# Designing a nanobody against a Streptomyces HEAT repeat protein

The starting design is a nanobody that sits against helices and loops of a HEAT repeat-containing protein from Streptomyces. Every structure and binding outcome here is computed by a model, and none is measured.

Target: MRRAVLDPDARIRYHARATLYARGHTDLAPRVYRDALAPASVPDATAIGALGGLADPGGACDVPRILDFTAHPKARVRAEAWRALSILDPRELGRRADRLAADPSDKVRRHLPGPRAD

Starting design: QVQLQESGGGSVQAGGSLRLSCVASGSIDYLIVGDWYRQAPGKQRELVAGIGSGGSANYGDFVKGRFTISRDNAKNTVYLQMDSLKPEDTAVYYCAADAYRGGRVTDYYWGHGTQVTVSS

Numbering is sequential along each chain, without antibody conventions. The binder's CDR1 and CDR3 loops pack on target Pro64 and Leu67, while CDR2 hydrogen-bonds to target Asp68 and Ala71. Binder Asp107, Asp98 and Asp35 form salt bridges with target Arg95, Arg96 and Arg99, respectively. Each design mutates the best design so far and is compared with it.

## 1. A57V and N58Y

Problem: The A57V, N58Y design is predicted to bind better than the start. Agree or disagree?

Solution: Disagree; it fares far worse. Both original CDR2 residues form backbone hydrogen bonds with target Ala71, and Asn58 also packs on target Arg78. The mutant finds no reliable pose, perhaps because tyrosine is too bulky here.

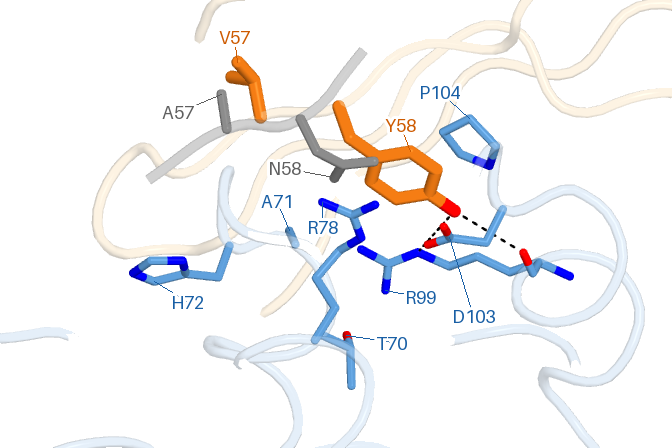
N58Y and A57V near target Ala71 and Arg78, with old side chains gray, new ones orange and target residues blue. Each close-up shows one of several predicted models, with close polar atoms joined by dashes; a bond that most other predictions lack is treated as absent in the text.

## 2. V33A and N58Y

Problem: Does predicted binding improve with V33A and N58Y?

Solution: No, it is far worse, again without a dependable pose. Alanine shortens CDR1's Val33, which packs on target Arg99. Tyr58 is the common suspect, though it is never tested alone.

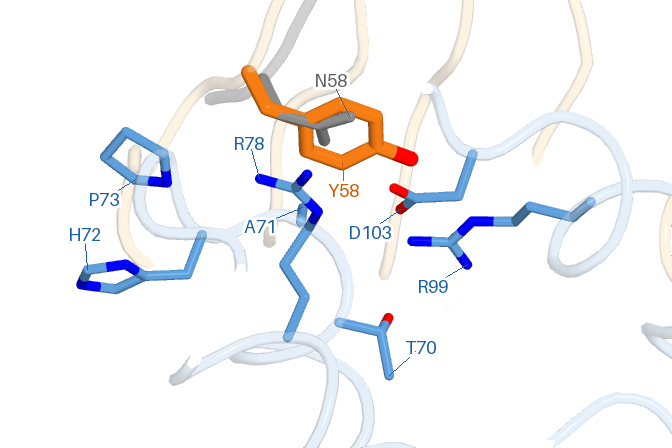
N58Y with target Ala71, Arg78 and Arg99.

## 3. V105T

Problem: True or false: V105T weakens predicted binding.

Solution: False; it is about equal. In CDR3, Val105 packs on target Val63, Pro64 and Leu67, while the more polar threonine makes no lasting contact. New contacts, including a salt bridge from binder Asp98 to target Arg99, may compensate. Valine stays.

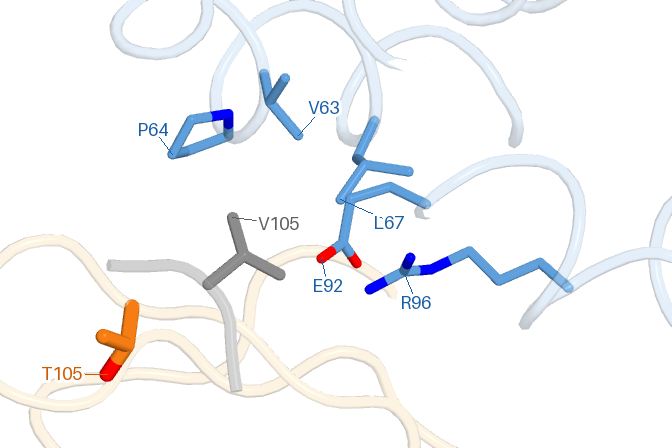
V105T with target Val63, Pro64 and Leu67.

## 4. S53R

Problem: What affinity change is expected for S53R?

Solution: An increase, so the mutation is kept. CDR2's Ser53 hydrogen-bonds to target Asp68. Arginine preserves the backbone bond, adds packing and a salt bridge, and reaches the backbone of target Pro64. Its length and positive charge seem to suit this acidic spot.

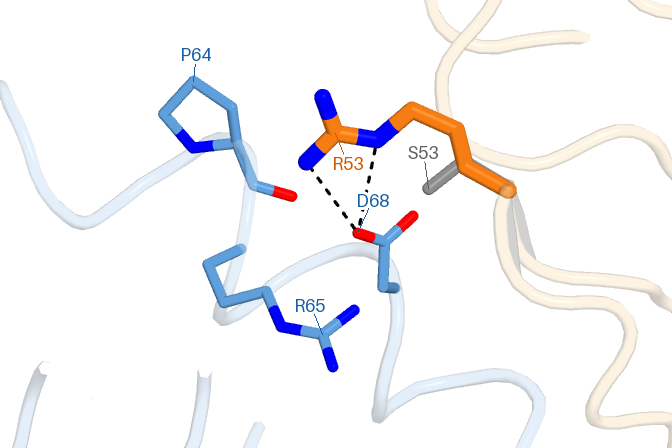
S53R with target Pro64 and Asp68.

## 5. G52N and Y100F

Problem: The G52N, Y100F design is predicted to beat the best design so far. Agree or disagree?

Solution: Disagree; it is worse. CDR2's Gly52 only grazes target Asp68, whereas asparagine packs on it and bonds to its backbone. In CDR3, phenylalanine keeps tyrosine's contact with target Pro64. Binder Ser56 loses its packing on target His72, but the contacts do not clearly explain the decline.

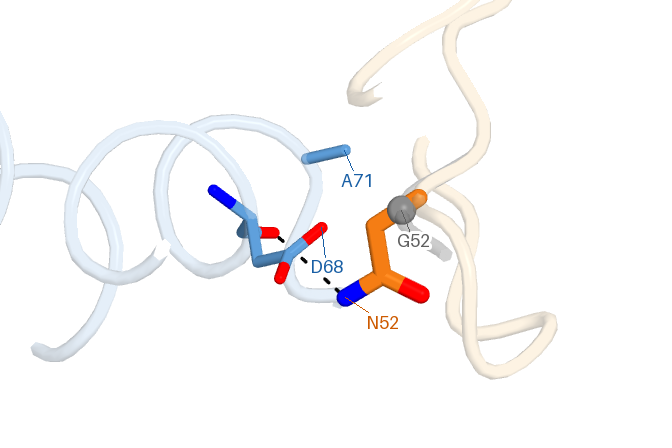
G52N with target Asp68 and Ala71.

## 6. V33I and R53L

Problem: Is binding predicted to improve with V33I and R53L?

Solution: No, it is far worse, and no convincing pose emerges. Leucine cannot form Arg53's salt bridge with target Asp68. Isoleucine may also crowd Val33's place against target Leu67, Asp68 and Arg99.

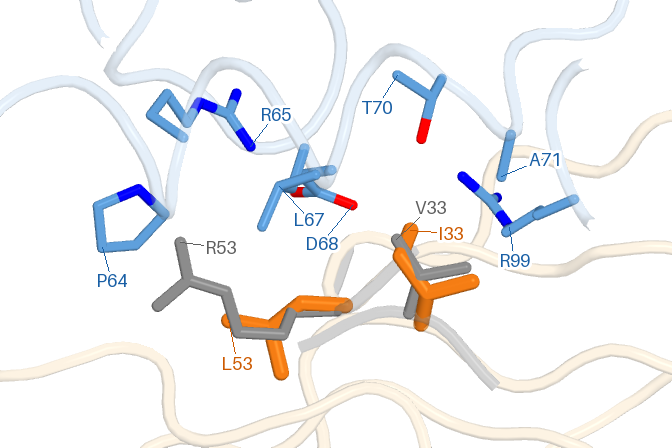
V33I and R53L with target Leu67, Asp68 and Arg99.

## 7. G54R and A57T

Problem: True or false: G54R with A57T reduces predicted binding.

Solution: False; it improves, and both mutations carry forward. CDR2's Gly54 has no steady contact. Arginine forms a salt bridge with target Asp68, packs on target Ala40 and Phe69, and hydrogen-bonds to the target backbone at Leu37 and Pro39. Thr57, like the alanine it replaces, now only brushes the target. Arginine looks the likelier contributor, though neither mutation is isolated.

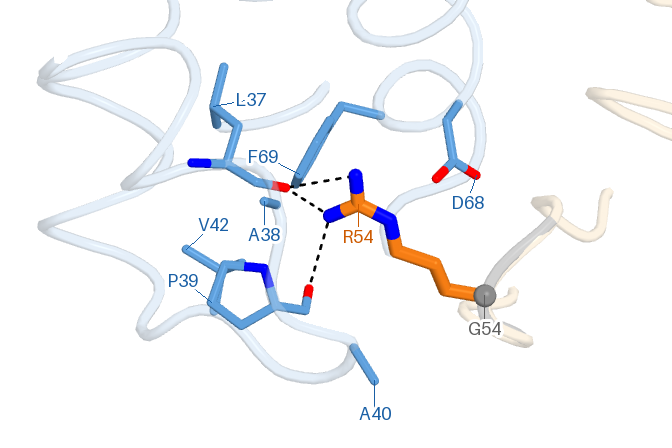
G54R with target Leu37, Pro39, Ala40, Asp68 and Phe69.

## 8. I32D and Y59G

Problem: How is affinity expected to change with I32D and Y59G?

Solution: It falls sharply, leaving no trustworthy pose. CDR1's Ile32 packs on target Pro64, Leu67 and Asp68, a setting that probably disfavors a negative charge. Tyr59 only skims target Pro104, but glycine could loosen CDR2.

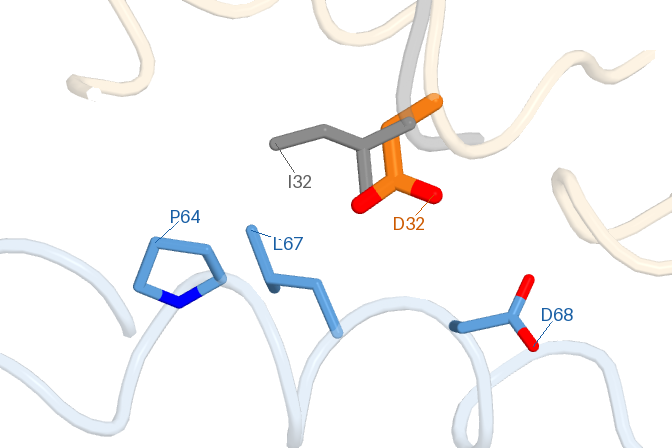
I32D with target Pro64, Leu67 and Asp68.

## 9. N58I and D107N

Problem: The N58I, D107N design is a better predicted binder. Agree or disagree?

Solution: Agree, and both mutations are kept. Ile58 gives up asparagine's hydrogen bonds to target Ala71 but extends its packing from target Ala71 and Arg78 to Pro104. Binder Thr57 takes over the backbone pairing. In CDR3, Asn107 loses the salt bridge to target Arg95. The added hydrophobic packing may outweigh that loss, but the mutations' effects cannot be separated.

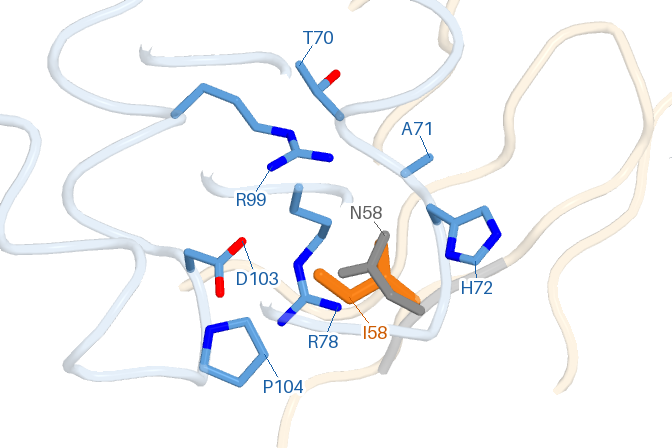
N58I with target Ala71, Arg78 and Pro104.

## 10. I32V and G52D

Problem: Do I32V and G52D strengthen predicted binding?

Solution: No, it is far weaker, with no settled pose. Valine trims Ile32's packing surface, while aspartate at binder position 52 puts a negative charge near target Asp68, inviting repulsion.

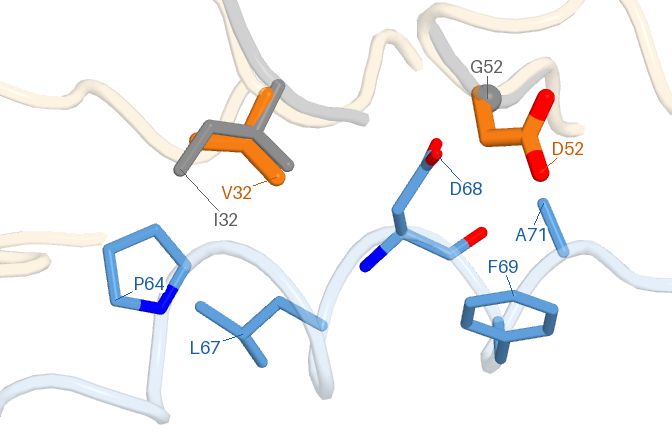
I32V and G52D, laid onto the earlier design's pose, with target Pro64, Leu67 and Asp68.

## 11. D98N

Problem: True or false: with D98N, the design is predicted to bind less well.

Solution: True, far less well, and it finds no reliable pose. CDR3's Asp98 forms a salt bridge with target Arg96. Asparagine has nearly the same shape but is neutral, so this lone mutation suggests the charge is crucial.

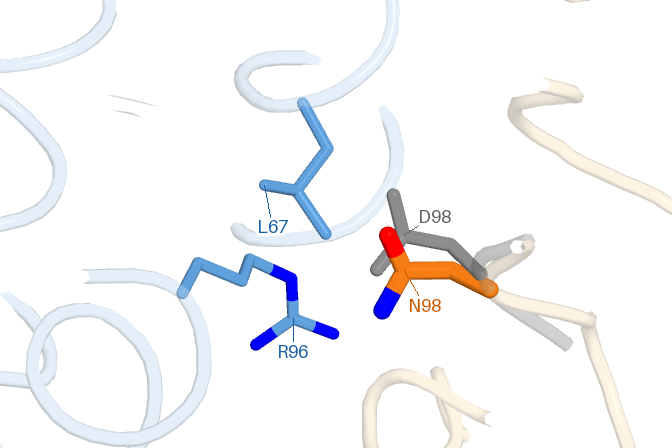
D98N, laid onto the earlier design's pose, with target Leu67 and Arg96.

## 12. I32Y and V105I

Problem: What is the expected affinity change for I32Y with V105I?

Solution: A large decrease, without a credible pose. Binder Ile32 and Val105 both pack on target Pro64 and Leu67, so enlarging both may overcrowd that patch.

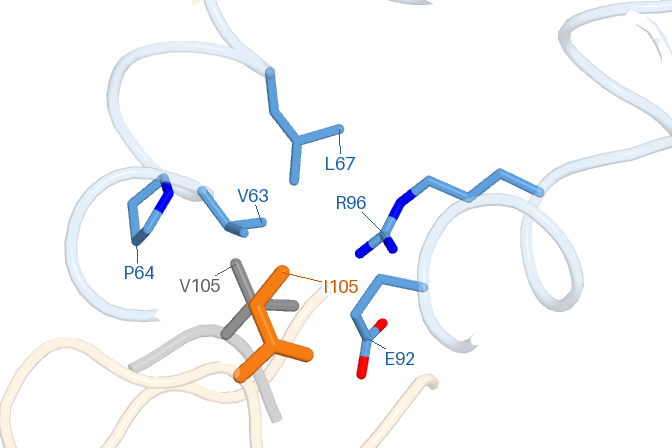
V105I with target Val63, Pro64 and Leu67.

## 13. I32R and Y108E

Problem: The I32R, Y108E design improves predicted binding. Agree or disagree?

Solution: Disagree; it is far worse, and its placement is uncertain. The new charges look complementary to target Asp68 and to target Arg96 and Arg99. However, they replace Ile32's hydrophobic packing and CDR3's Tyr108 ring, which rests on those arginines. Charge may be a poor substitute for fit.

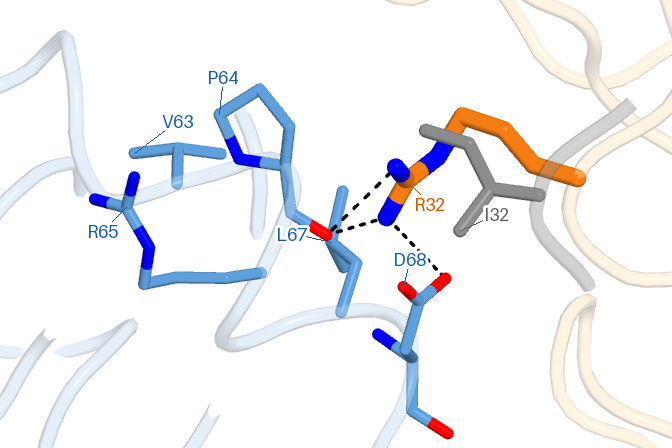
I32R with target Pro64, Leu67 and Asp68.

## 14. S56Y and T57V

Problem: Is the design predicted to bind better with S56Y and T57V?

Solution: No, about the same, so neither is kept. CDR2's Ser56 only grazes the target, whereas tyrosine packs on target Phe69, Ala71, His72 and Pro73, with no net benefit. Val57 retains the backbone bond to target Ala71, which strengthens the suspicion of Tyr58 in design 1.

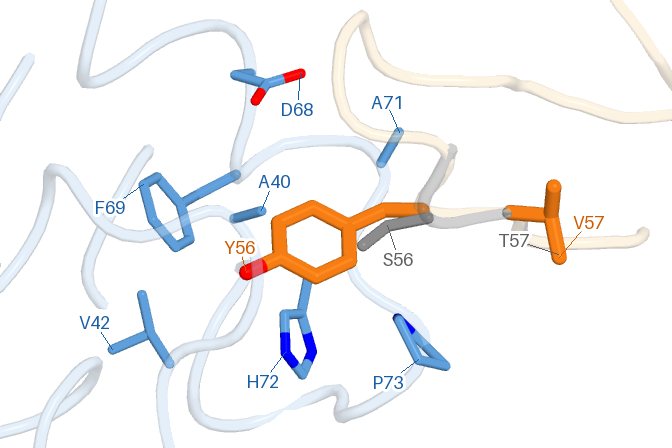
S56Y and T57V with target Phe69, Ala71, His72 and Pro73.

## 15. I32P and R53S

Problem: True or false: I32P with R53S lowers predicted affinity.

Solution: True, greatly. Proline only brushes the target patch that Ile32 covers, and binder Arg54 loses its packing on target Phe69. Ser53 still hydrogen-bonds to target Asp68, although design 4 favors arginine. Lost packing probably contributes.

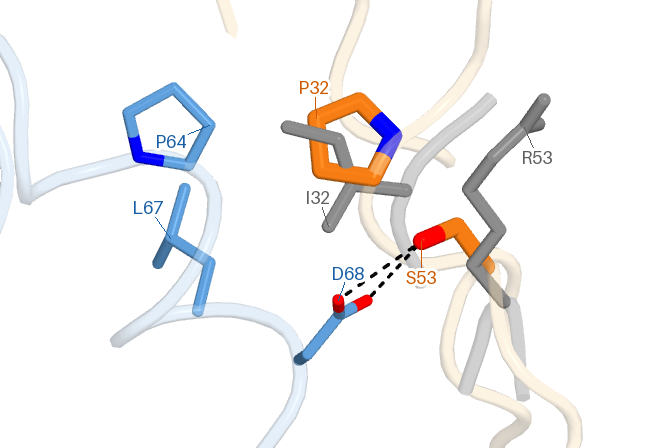
I32P and R53S with target Pro64, Leu67 and Asp68.

## 16. I58N and Y100R

Problem: What should I58N and Y100R do to predicted affinity?

Solution: They reduce it sharply. Asn58 loses isoleucine's contact with target Pro104, and binder Thr57 loses its backbone bond to target Ala71. Arg100 still packs on target Pro64, but brings positive charge toward an arginine-rich target. Either mutation could be responsible.

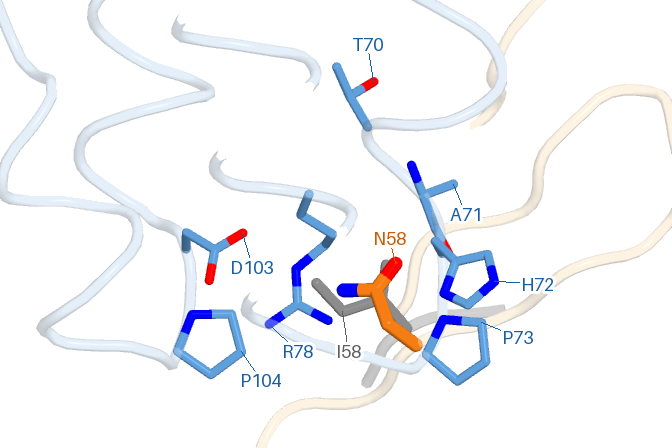
I58N with target Ala71, Arg78 and Pro104.

## 17. S56G and N107L

Problem: The S56G, N107L design is predicted to outperform the best design so far. Agree or disagree?

Solution: Disagree; it is worse. Gly56 loses a faint contact with target His72, and Leu107 one with target Arg95. Such small changes hardly explain the result.

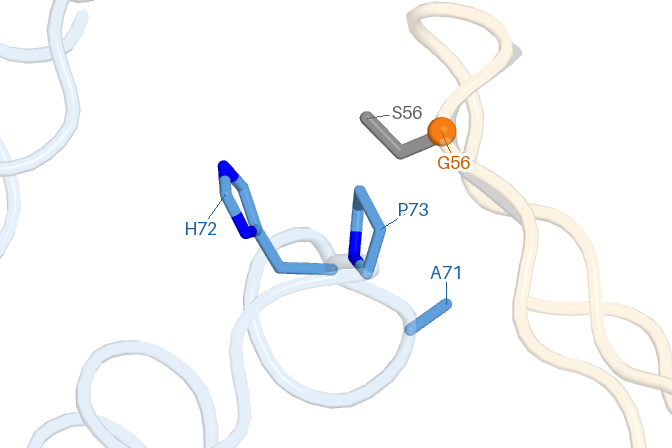
S56G with target Ala71, His72 and Pro73.

## What the target wants

Design 9 is the overall best, carrying S53R, G54R, A57T, N58I and D107N. It is predicted to bind far better than the start, with moderate confidence in its interface.

Final design: QVQLQESGGGSVQAGGSLRLSCVASGSIDYLIVGDWYRQAPGKQRELVAGIGRRGSTIYGDFVKGRFTISRDNAKNTVYLQMDSLKPEDTAVYYCAADAYRGGRVTNYYWGHGTQVTVSS

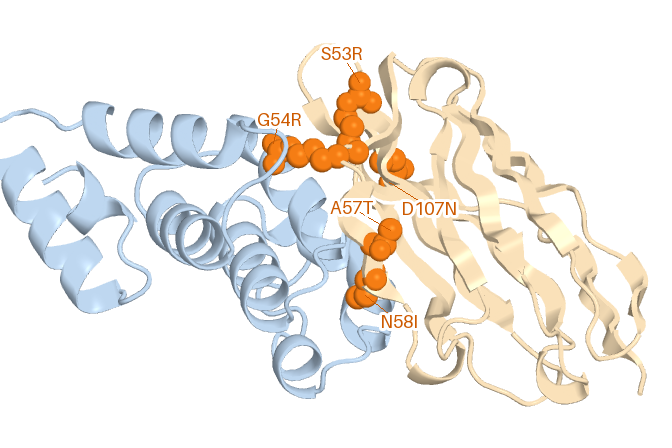
The final complex, with the target pale blue, the binder pale orange and side chains that differ from the start as orange spheres.

The predictions favor arginines at binder positions 53 and 54, near target Asp68, and a negative Asp98 facing target Arg96. Binder Asp35 pairs with target Arg99, though it is never varied, while the salt bridge from position 107 appears dispensable.

They also favor closely fitted packing: binder Ile32 on target Pro64 and Leu67, Ile58 reaching target Pro104, and Tyr100 and Tyr108 on target Pro64 and the Arg96–Arg99 pair, respectively. Binder position 57 pairs through its backbone with target Ala71 and accepts threonine or valine.

The clearest thing to avoid is neutralizing binder Asp98. Replacing Ile32 or Gly52, or placing tyrosine at position 58, also accompanies poorer predicted binding, though always alongside another mutation.